Swapping residues in a nanobody against coproporphyrinogen oxidase

A tryptophan, with two arginines next in the chain, marks one strand of this site on bacterial coproporphyrinogen oxidase. The binder is a nanobody, numbered sequentially rather than by an antibody scheme. Every structure and every effect on binding here is a computer prediction, not a measurement.

Target: MKPDAHHVKQFLLRLQDDICQTLSAVDGANFVEDSWRREAGGGGRSRVLRNGGIFEQAGVNFSHVHGDAMPASATAHRPELAGRSFEAMGVSLVVHPHNPYIPTSHANVRFFIAEKPGADPVWWFGGGFDLTPYYGFEEDAVHWHRTARDLCQPFGDDVYPRYKKWCDDYFFLKHRNEQRGIGGLFFDDLNTPDFDHCFAFMQAVGNGYTEAYLPIGRTTQSYGLGRAGA

Starting nanobody: EVQLVESGGGLVQAGGSLRLSCAASGSIDFIENVGWYRQAPGKQRVVVASISFVSYTIYSNSVKGRFTISRDNAKNTVYLQMNSLKPEDTAVYYCWLDWAMAIPYWGQGTQVTVSS

Predicted starting complex, target first:
């Protein structure tokens, strides 16, 4: 199937809307939107919630950049991209609650495509999500990883173990021998077996974030600050 | 072509302070996530701090409480205030960003040397 950047963009905009609406419904406060444009091509739509009922800060950003040619610095490790036009788009988010017993979470999903006349496009998906508790609770880790496993299952038995391990390895290298959280999913360079499969997976990851995260917040809110086993 | 230009490195005694700056040049007008990595001689490049588009910050445990990252979105510039410097902070410090959330991009690095 031919890559369809327009359909990816429409999904990402809807995903941003859905996540913001869901987070606002739980928190009670609204996001403030700031749209911006990139002079070289593209723009974005940032949404920020500050000092809400549950969330100290939450940000959900959509970005879409494009250009007529890849910068040379961006192609240093991917020479097949040199001279191609490109588009890159994605949703990224961070949620930081007031209550230290509710973990911080991050997520992103993204799509990249580069083209030149007469050649097949070069494209891939990437993304994931992770959970960083200040105080760790076993039930949070179980729910988080069970949700991650379940969303991966339709895509193959090896998908969750692989992307969980990649997430673990990624955070180990990023924090240099320090574990910062309980991991999650991380994937990149995803372009096999075809566009429709890869796009469906990215959608499952993006749509799965609120299912993975929100029960953790609701459980902690029910227990208050005095969670058993903290 | 986009360039990241670091400045502010140098030699400082233990307990001292330095302020690093990273200015993006060229056509990039937004930075979703930016930060600093460092590489000590013979070691892998590791994260020091990052800051998101909503000013949420992440610090490695080794620098938390001593270093402060900030960004000026209007100038496409990120800063790292480094206080209470220790000899183990000696490294080349690299500015980075995730260009279009898909491609990491690095500056040339600036040397920080902390003498005992």
């Amino acid at each position: 199937m031919k890559p369809d950047a327009h359909h990816v963009k429409q999904f990402l905009l809807r995903l941003q809307d859905d996540i913001c609406q869901t987070l606002s419904a739980v928190d009670g406060a609204n996001f403030v939107e700031d749209s911006w444009r990139r002079e070289a091509g593209g723009g974005g739509r940032s949404r920020v919630l500050r000092n809400g009922g549950i969330f100290e800060q939450a940000g959900v950003n959509f970005s879409h950049v494009h250009g007529d040619a890849m910068p040379a610095s961006a192609t240093a490790h991917r020479p097949e991209l040199a001279g191609r036009s490109f588009e890159a788009m994605g949703v990224s988010l961070v949620v930081h609650p007031h209550n230290p017993y509710i973990p911080t979470s991050h997520a992103n999903v993204r799509f990249f495509i580069a083209e030149k006349p007469g050649a097949d496009p070069v494209w891939w998906f990437g993304g994931g999500f992770d959970l960083t508790p200040y105080y760790g609770f076993e039930e949070d880790a179980v729910h988080w990883h069970r949700t991650a496993r379940d969303l991966c299952q339709p895509f193959g038995d090896d998908v969750y173990p692989r992307y969980k391990k990649w997430c673990d390895d990624y955070f180990f290298l990023k924090h240099r021998n320090e574990q910062r959280g309980i991991g999650g999913l991380f994937f990149d360079d995803l372009n096999t077996p075809d566009f429709d499969h890869c796009f469906a997976f990215m959608q499952a990851v993006g749509n799965g974030y609120t299912e993975a995260y929100l029960p953790i917040g609701r459980t902690t809110q029910s227990y208050g600050l005095g969670r058993a086993g903290a | 072509e986009v360039q990241l230009v670091e400045s502010g490195g140098g030699l400082v005694q233990a307990g001292g302070s330095l302020r690093l700056s990273c200015a993006a040049s060229g056509s990039i007008d937004f930075i979703e996530n930016v930060g600093w990595y460092r590489q000590a001689p013979g070691k892998q490049r590791v994260v020091v701090a990052s800051i998101s588009f909503v000013s949420y910050t992440i610090y490695s445990n080794s620098v938390k409480g001593r270093f402060t990252i900030s960004r000026d979105n209007a100038k496409n510039t990120v800063y790292l205030q480094m206080n209470s410097l220790k000899p183990e902070d000696t490294a080349v410090y690299y500015c980075w960003l995730d260009w279009a959330m898909a491609i990491p991009y690095w500056g040339q690095g600036t040397q920080v040397t902390v003498s005992s």

The starting design is our first lead. Its CDR1 lies against the target's W36 and R38, its CDR2 against V48 and V94, and its CDR3 against F86 and F112. Each swap changes the binder, and the contact partners named belong to the target.

Q: What happens with F30G in CDR1 and S55D in CDR2?

A: The variant outperforms the start in silico by a wide margin and becomes the current lead. F30 packed against W36, R38 and V65. In a shifted pose, G30 hydrogen-bonds through its backbone to N61, and the binder's W99 takes over W36 and R38. Where S55 had no steady partner, D55 forms a salt bridge with R50. The extra room and the charge pair may both help.

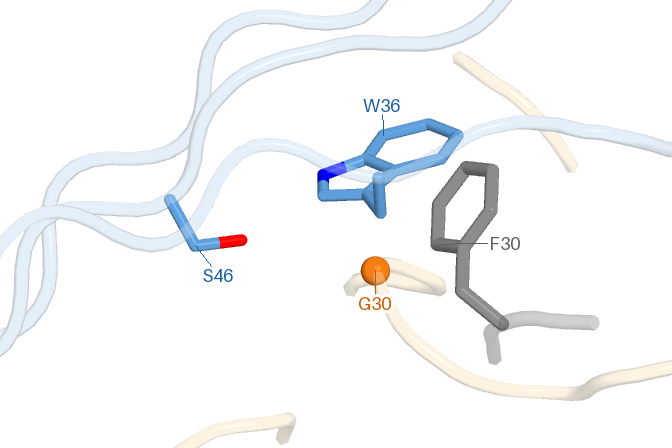
F30G near target W36 and S46, with the old binder laid onto the new pose (old side chain gray, new residue orange, target residues blue). Only one of the repeated predictions is pictured each time, with dashes for its possible hydrogen bonds; some don't hold up in repeat predictions, and the text doesn't count them.

Q: How do S27N and G30Q, both in CDR1, fare?

A: They underperform badly. S27 had a backbone hydrogen bond to E39, whereas N27 has no steady contact. Q30 trades the backbone bond to N61 for hydrogen bonds to W36 and S46, and the binder's W99 loses W36. Glutamine may be taking space that the tryptophan needs.

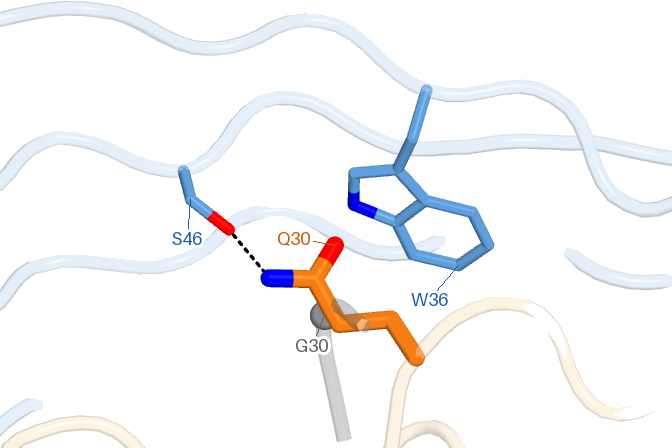
G30Q beside target W36 and S46.

Q: What about E32D in CDR1, S52D in CDR2 and I103L in CDR3?

A: This variant strongly outperforms the current lead and replaces it. The shorter D32 hydrogen-bonds to N61 and S92, where glutamate bonded to N61 and S63. D52 only grazes V94, as serine did, and now H96 too. L103 stays on F86 but exchanges A88 and F112 for P71. The binder's F53 and V54 also settle onto V94, suggesting a better fit that no single swap can claim.

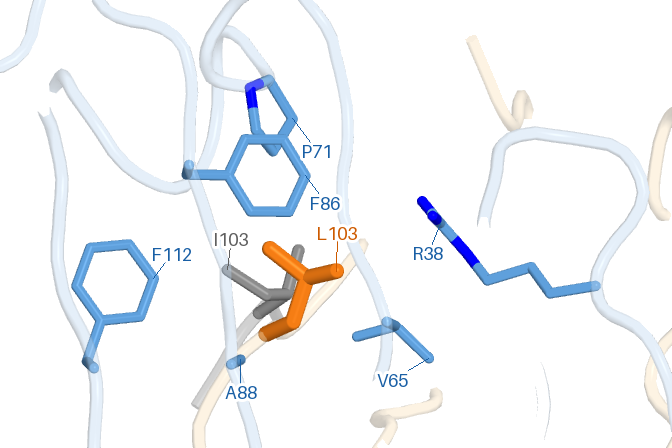
I103L among target R38, V65, P71, F86, A88 and F112.

Q: Suppose we make G30D in CDR1, with F53L and I58L in CDR2?

A: Predicted binding falls far below the current lead. D30 gives up the backbone bond to N61 and brings its negative charge near the target's D34, a likely repulsion. L53 keeps G59, S92 and V94 but lacks the ring's contacts with V60 and N61. L58 moves from the fringe of R180 onto H175, and the salt bridge to R50 disappears.

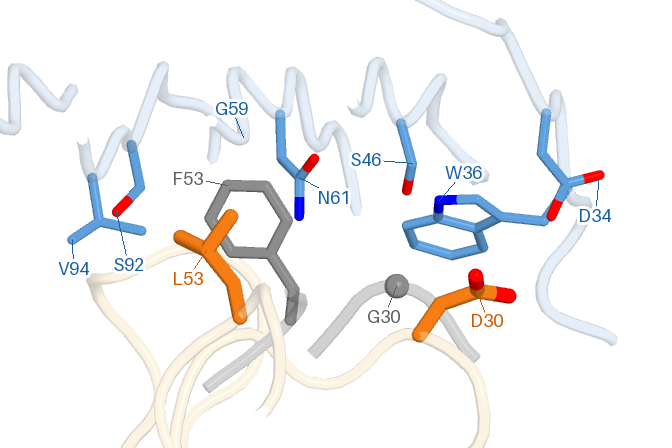
F53L and G30D with target D34, W36, S46, G59, N61, S92 and V94.

Q: What comes of D32S in CDR1 with L103N in CDR3?

A: The pair underperforms by a large margin. S32 loses the hydrogen bonds to N61 and S92, perhaps because serine is too short. Polar N103 leaves the nonpolar P71 and F86 and merely brushes Y170. With both footholds gone, the pose shifts.

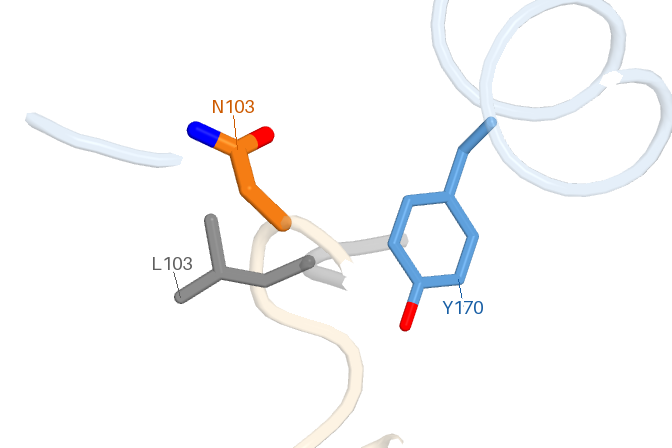
L103N near target Y170, with the old binder laid onto the new pose.

Q: And W99I with M101A, both in CDR3?

A: In silico, the variant does far worse than the current lead. W99 covered W36, R38 and V65, while I99 finds no steady partner. M101 lay against N108 with a backbone bond to R110, and A101 only skims them. Isoleucine probably cannot replace the broad indole ring, though its effect is not separated from the alanine's.

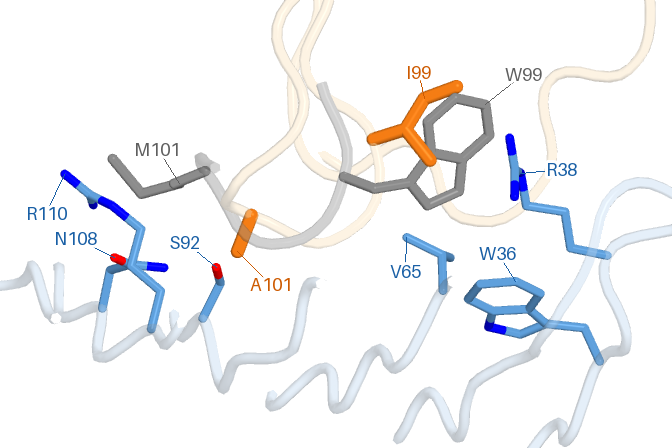
M101A and W99I with target W36, R38, V65, S92, N108 and R110.

Q: Where do G26S in CDR1 and I58V in CDR2 leave us?

A: They perform about level with the current lead, which stays. S26 rests against E39, which glycine only grazed, and V58 loses a faint touch on R180. Both positions seem peripheral enough to tolerate small changes.

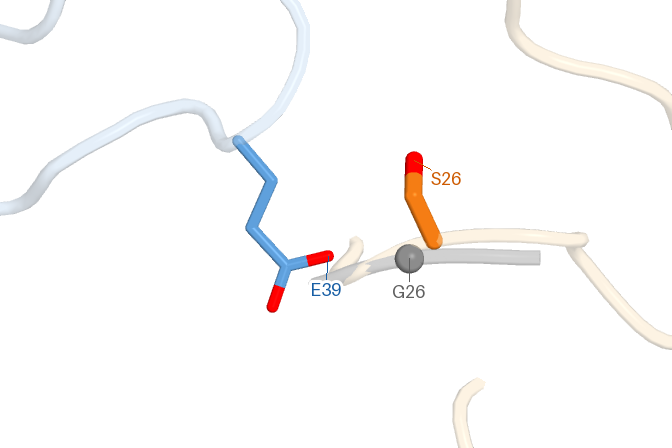
G26S beside target E39.

Q: What if CDR2 takes F53N, Y56H and I58V, and CDR3 takes L103Q?

A: The variant underperforms severely, and no reliable pose emerges. In the current lead, F53 lies across G59, V60, N61, S92 and V94, Y56 rests on H96, I58 grazes R180, and L103 covers P71 and F86. Polar amides at 53 and 103 plausibly spoil two packing patches, but there are no new contacts to check this against.

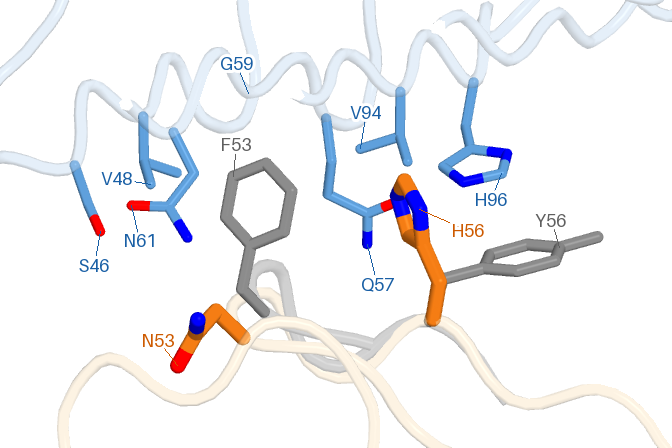
F53N and Y56H laid onto the earlier design's pose, with target S46, V48, Q57, G59, N61, V94 and H96.

Q: How does CDR3 respond to A100V, M101G, A102D and P104L?

A: The variant outperforms the current lead and takes its place. V100 extends alanine's contact with M89 to S63 and A88, adding a backbone bond to N108. G101 gives up methionine's packing on N108 and backbone bond to R110. However, D102 forms a salt bridge with R110, which alanine hardly reached, despite the target's acidic D188 nearby. L104 keeps proline's backbone bond to S73. Elsewhere, the binder's D52 bonds to H96 and its L103 reaches F112. Fuller packing and the charge pair are plausible reasons for the gain.

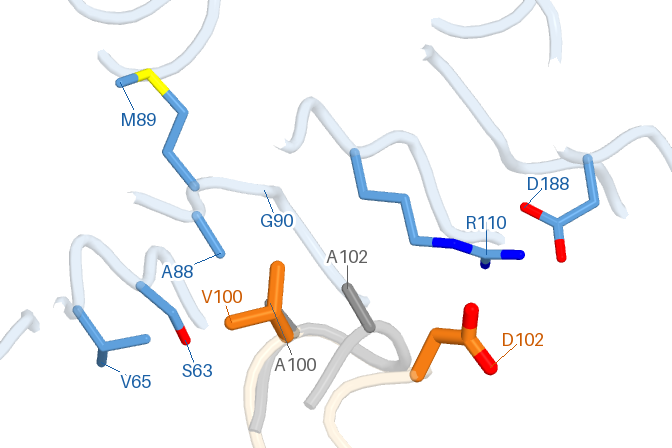
A100V and A102D with target S63, V65, A88, M89, G90, R110 and D188.

Q: What follows from D32N in CDR1 plus W99I, V100A and L104D in CDR3?

A: The result is a steep underperformance. N32 retains the bonds to N61 and S92, so the visible losses lie elsewhere. I99 contacts V65 instead of W36 and R38, A100 loses S63 and the bond to N108, and D104 no longer bonds to S73. A loosened CDR3 is the likely cause.

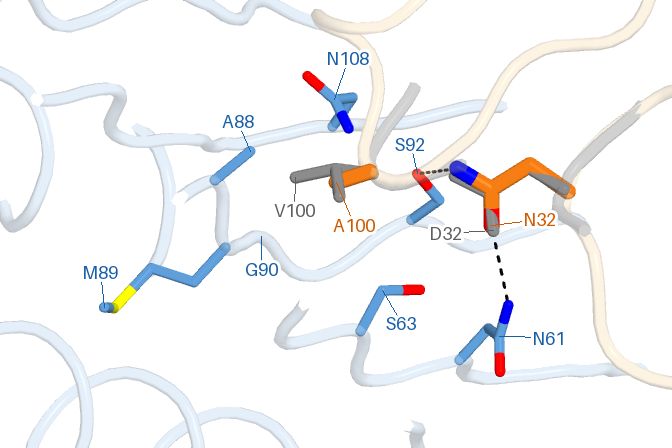
V100A and D32N with target N61, S63, A88, M89, G90, S92 and N108.

Q: How about D52Q in CDR2 and L103Y in CDR3?

A: This variant underperforms heavily in silico. Q52 bonds to H106, where aspartate bonded to H96 and lay against V94. Y103 has no steady contact, whereas leucine fitted against P71, F86 and F112. The pose shifts, perhaps because the larger side chains do not fit.

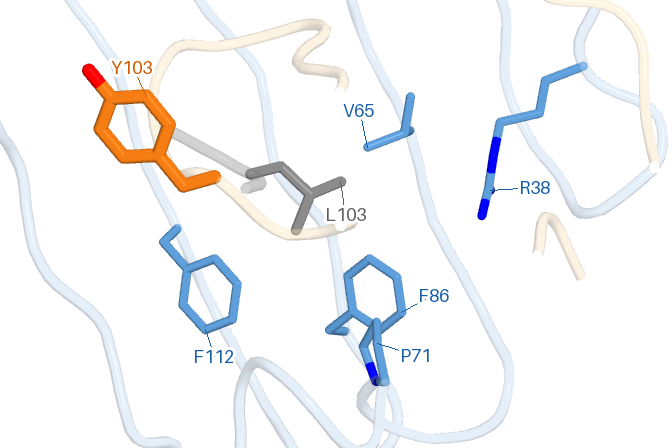
L103Y with target R38, V65, P71, F86 and F112.

Q: What do two tyrosines do, S27Y in CDR1 and D52Y in CDR2?

A: They greatly underperform the current lead and yield no dependable pose. Both replace small residues that made hydrogen bonds, S27 through its backbone to E39 and D52 to H96. Crowding is possible, but contacts cannot confirm it.

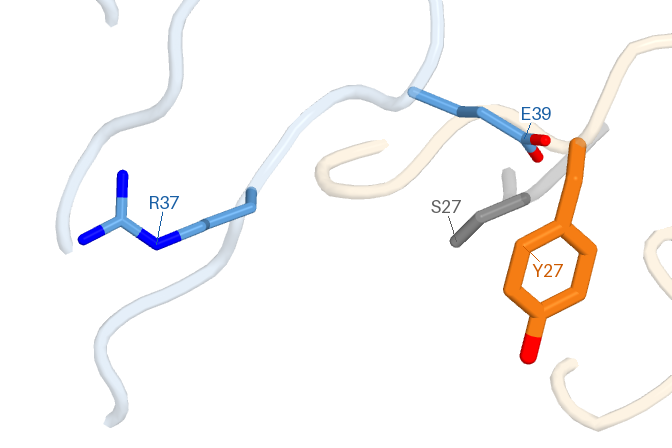
S27Y laid onto the earlier design's pose, near target R37 and E39.

Q: Consider D29F in CDR1, Y56L in CDR2, and G101P and L104S in CDR3. What changes?

A: The variant underperforms, though less drastically. F29 packs on D34 and W36, where aspartate made only glancing contact, and P101 presses on N108, which glycine skimmed. L56 keeps H96 and S104 keeps the backbone bond to S73. Yet the binder's D32, D52 and V100 lose their bonds to N61, H96 and N108 respectively, and the added packing apparently does not compensate.

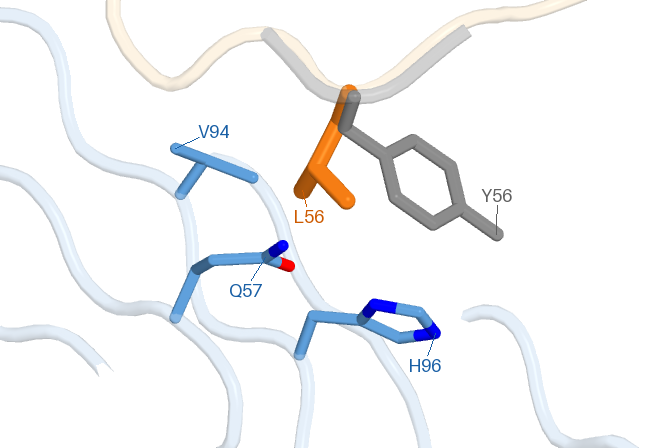
Y56L with target Q57, V94 and H96.

Q: What is the effect of I31M in CDR1, F53T and V54F in CDR2, and L104N in CDR3?

A: It underperforms the current lead by a long way. T53 keeps only N61, while F54 takes over the old ring's patch from V48 to V94, moving the backbone bond at 54 from R50 to Q57. M31 loses a light touch on N61, and N104 loses the bond to S73. CDR1's backbone bonds to E39 and N61 also vanish, so covering the same patch seems insufficient.

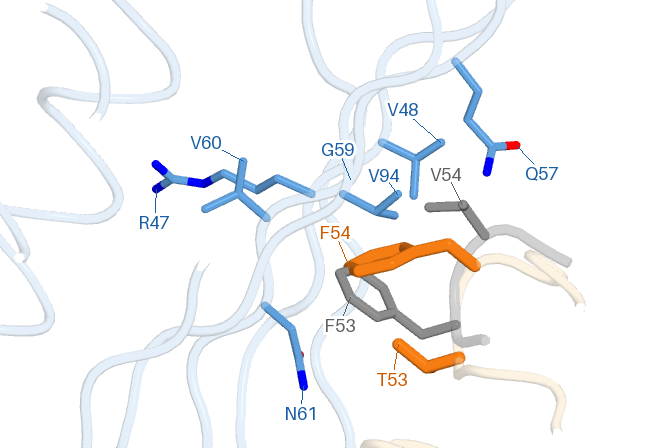
V54F and F53T with target R47, V48, Q57, G59, V60, N61 and V94.

Q: What happens when CDR3 takes W99I, V100A, G101A and D102I?

A: The variant underperforms in silico. I99 again exchanges W36 and R38 for V65, and A100 keeps only glancing contacts. A101 leans on R110, which glycine grazed. I102 packs against A88, R110, F111 and F112 but cannot form the salt bridge. This new nonpolar contact may offset some of the losses.

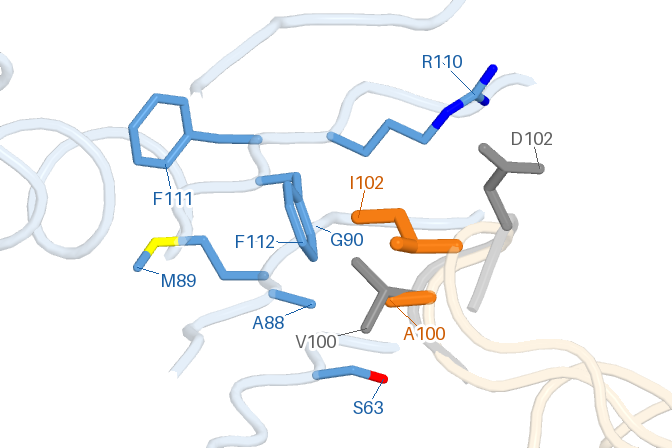
V100A and D102I with target S63, A88, M89, G90, R110, F111 and F112.

The best design overall carries F30G, E32D, S52D, S55D, A100V, M101G, A102D, I103L and P104L. It far outperforms the start in silico, with a confidently predicted interface.

Final nanobody: EVQLVESGGGLVQAGGSLRLSCAASGSIDGIDNVGWYRQAPGKQRVVVASIDFVDYTIYSNSVKGRFTISRDNAKNTVYLQMNSLKPEDTAVYYCWLDWVGDLLYWGQGTQVTVSS

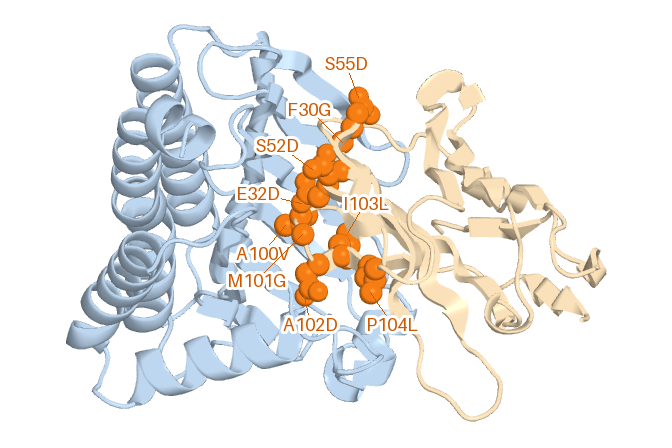
The final complex, with the target pale blue, the binder pale orange and the side chains that differ from the start as orange spheres.

So what does this target want? Because the swaps came in groups, each preference is an inference. The predictions favor acidic residues at binder positions 55 and 102, facing R50 and R110, and short hydrogen-bonding side chains at 32, for N61 and S92, and at 52, for H96. Small residues at 27 and 30 go with backbone bonds to E39 and N61.

For packing, they favor phenylalanine at 53 and valine at 54 over V48 and V94, tryptophan at 99 against W36 and R38, valine at 100 on A88 and M89, and leucine at 103 among P71, F86 and F112. They disfavor bulk at 27, 30 and 52, an acid near the target's D34, polar side chains at 53 and 103, and loss of the ring at 99.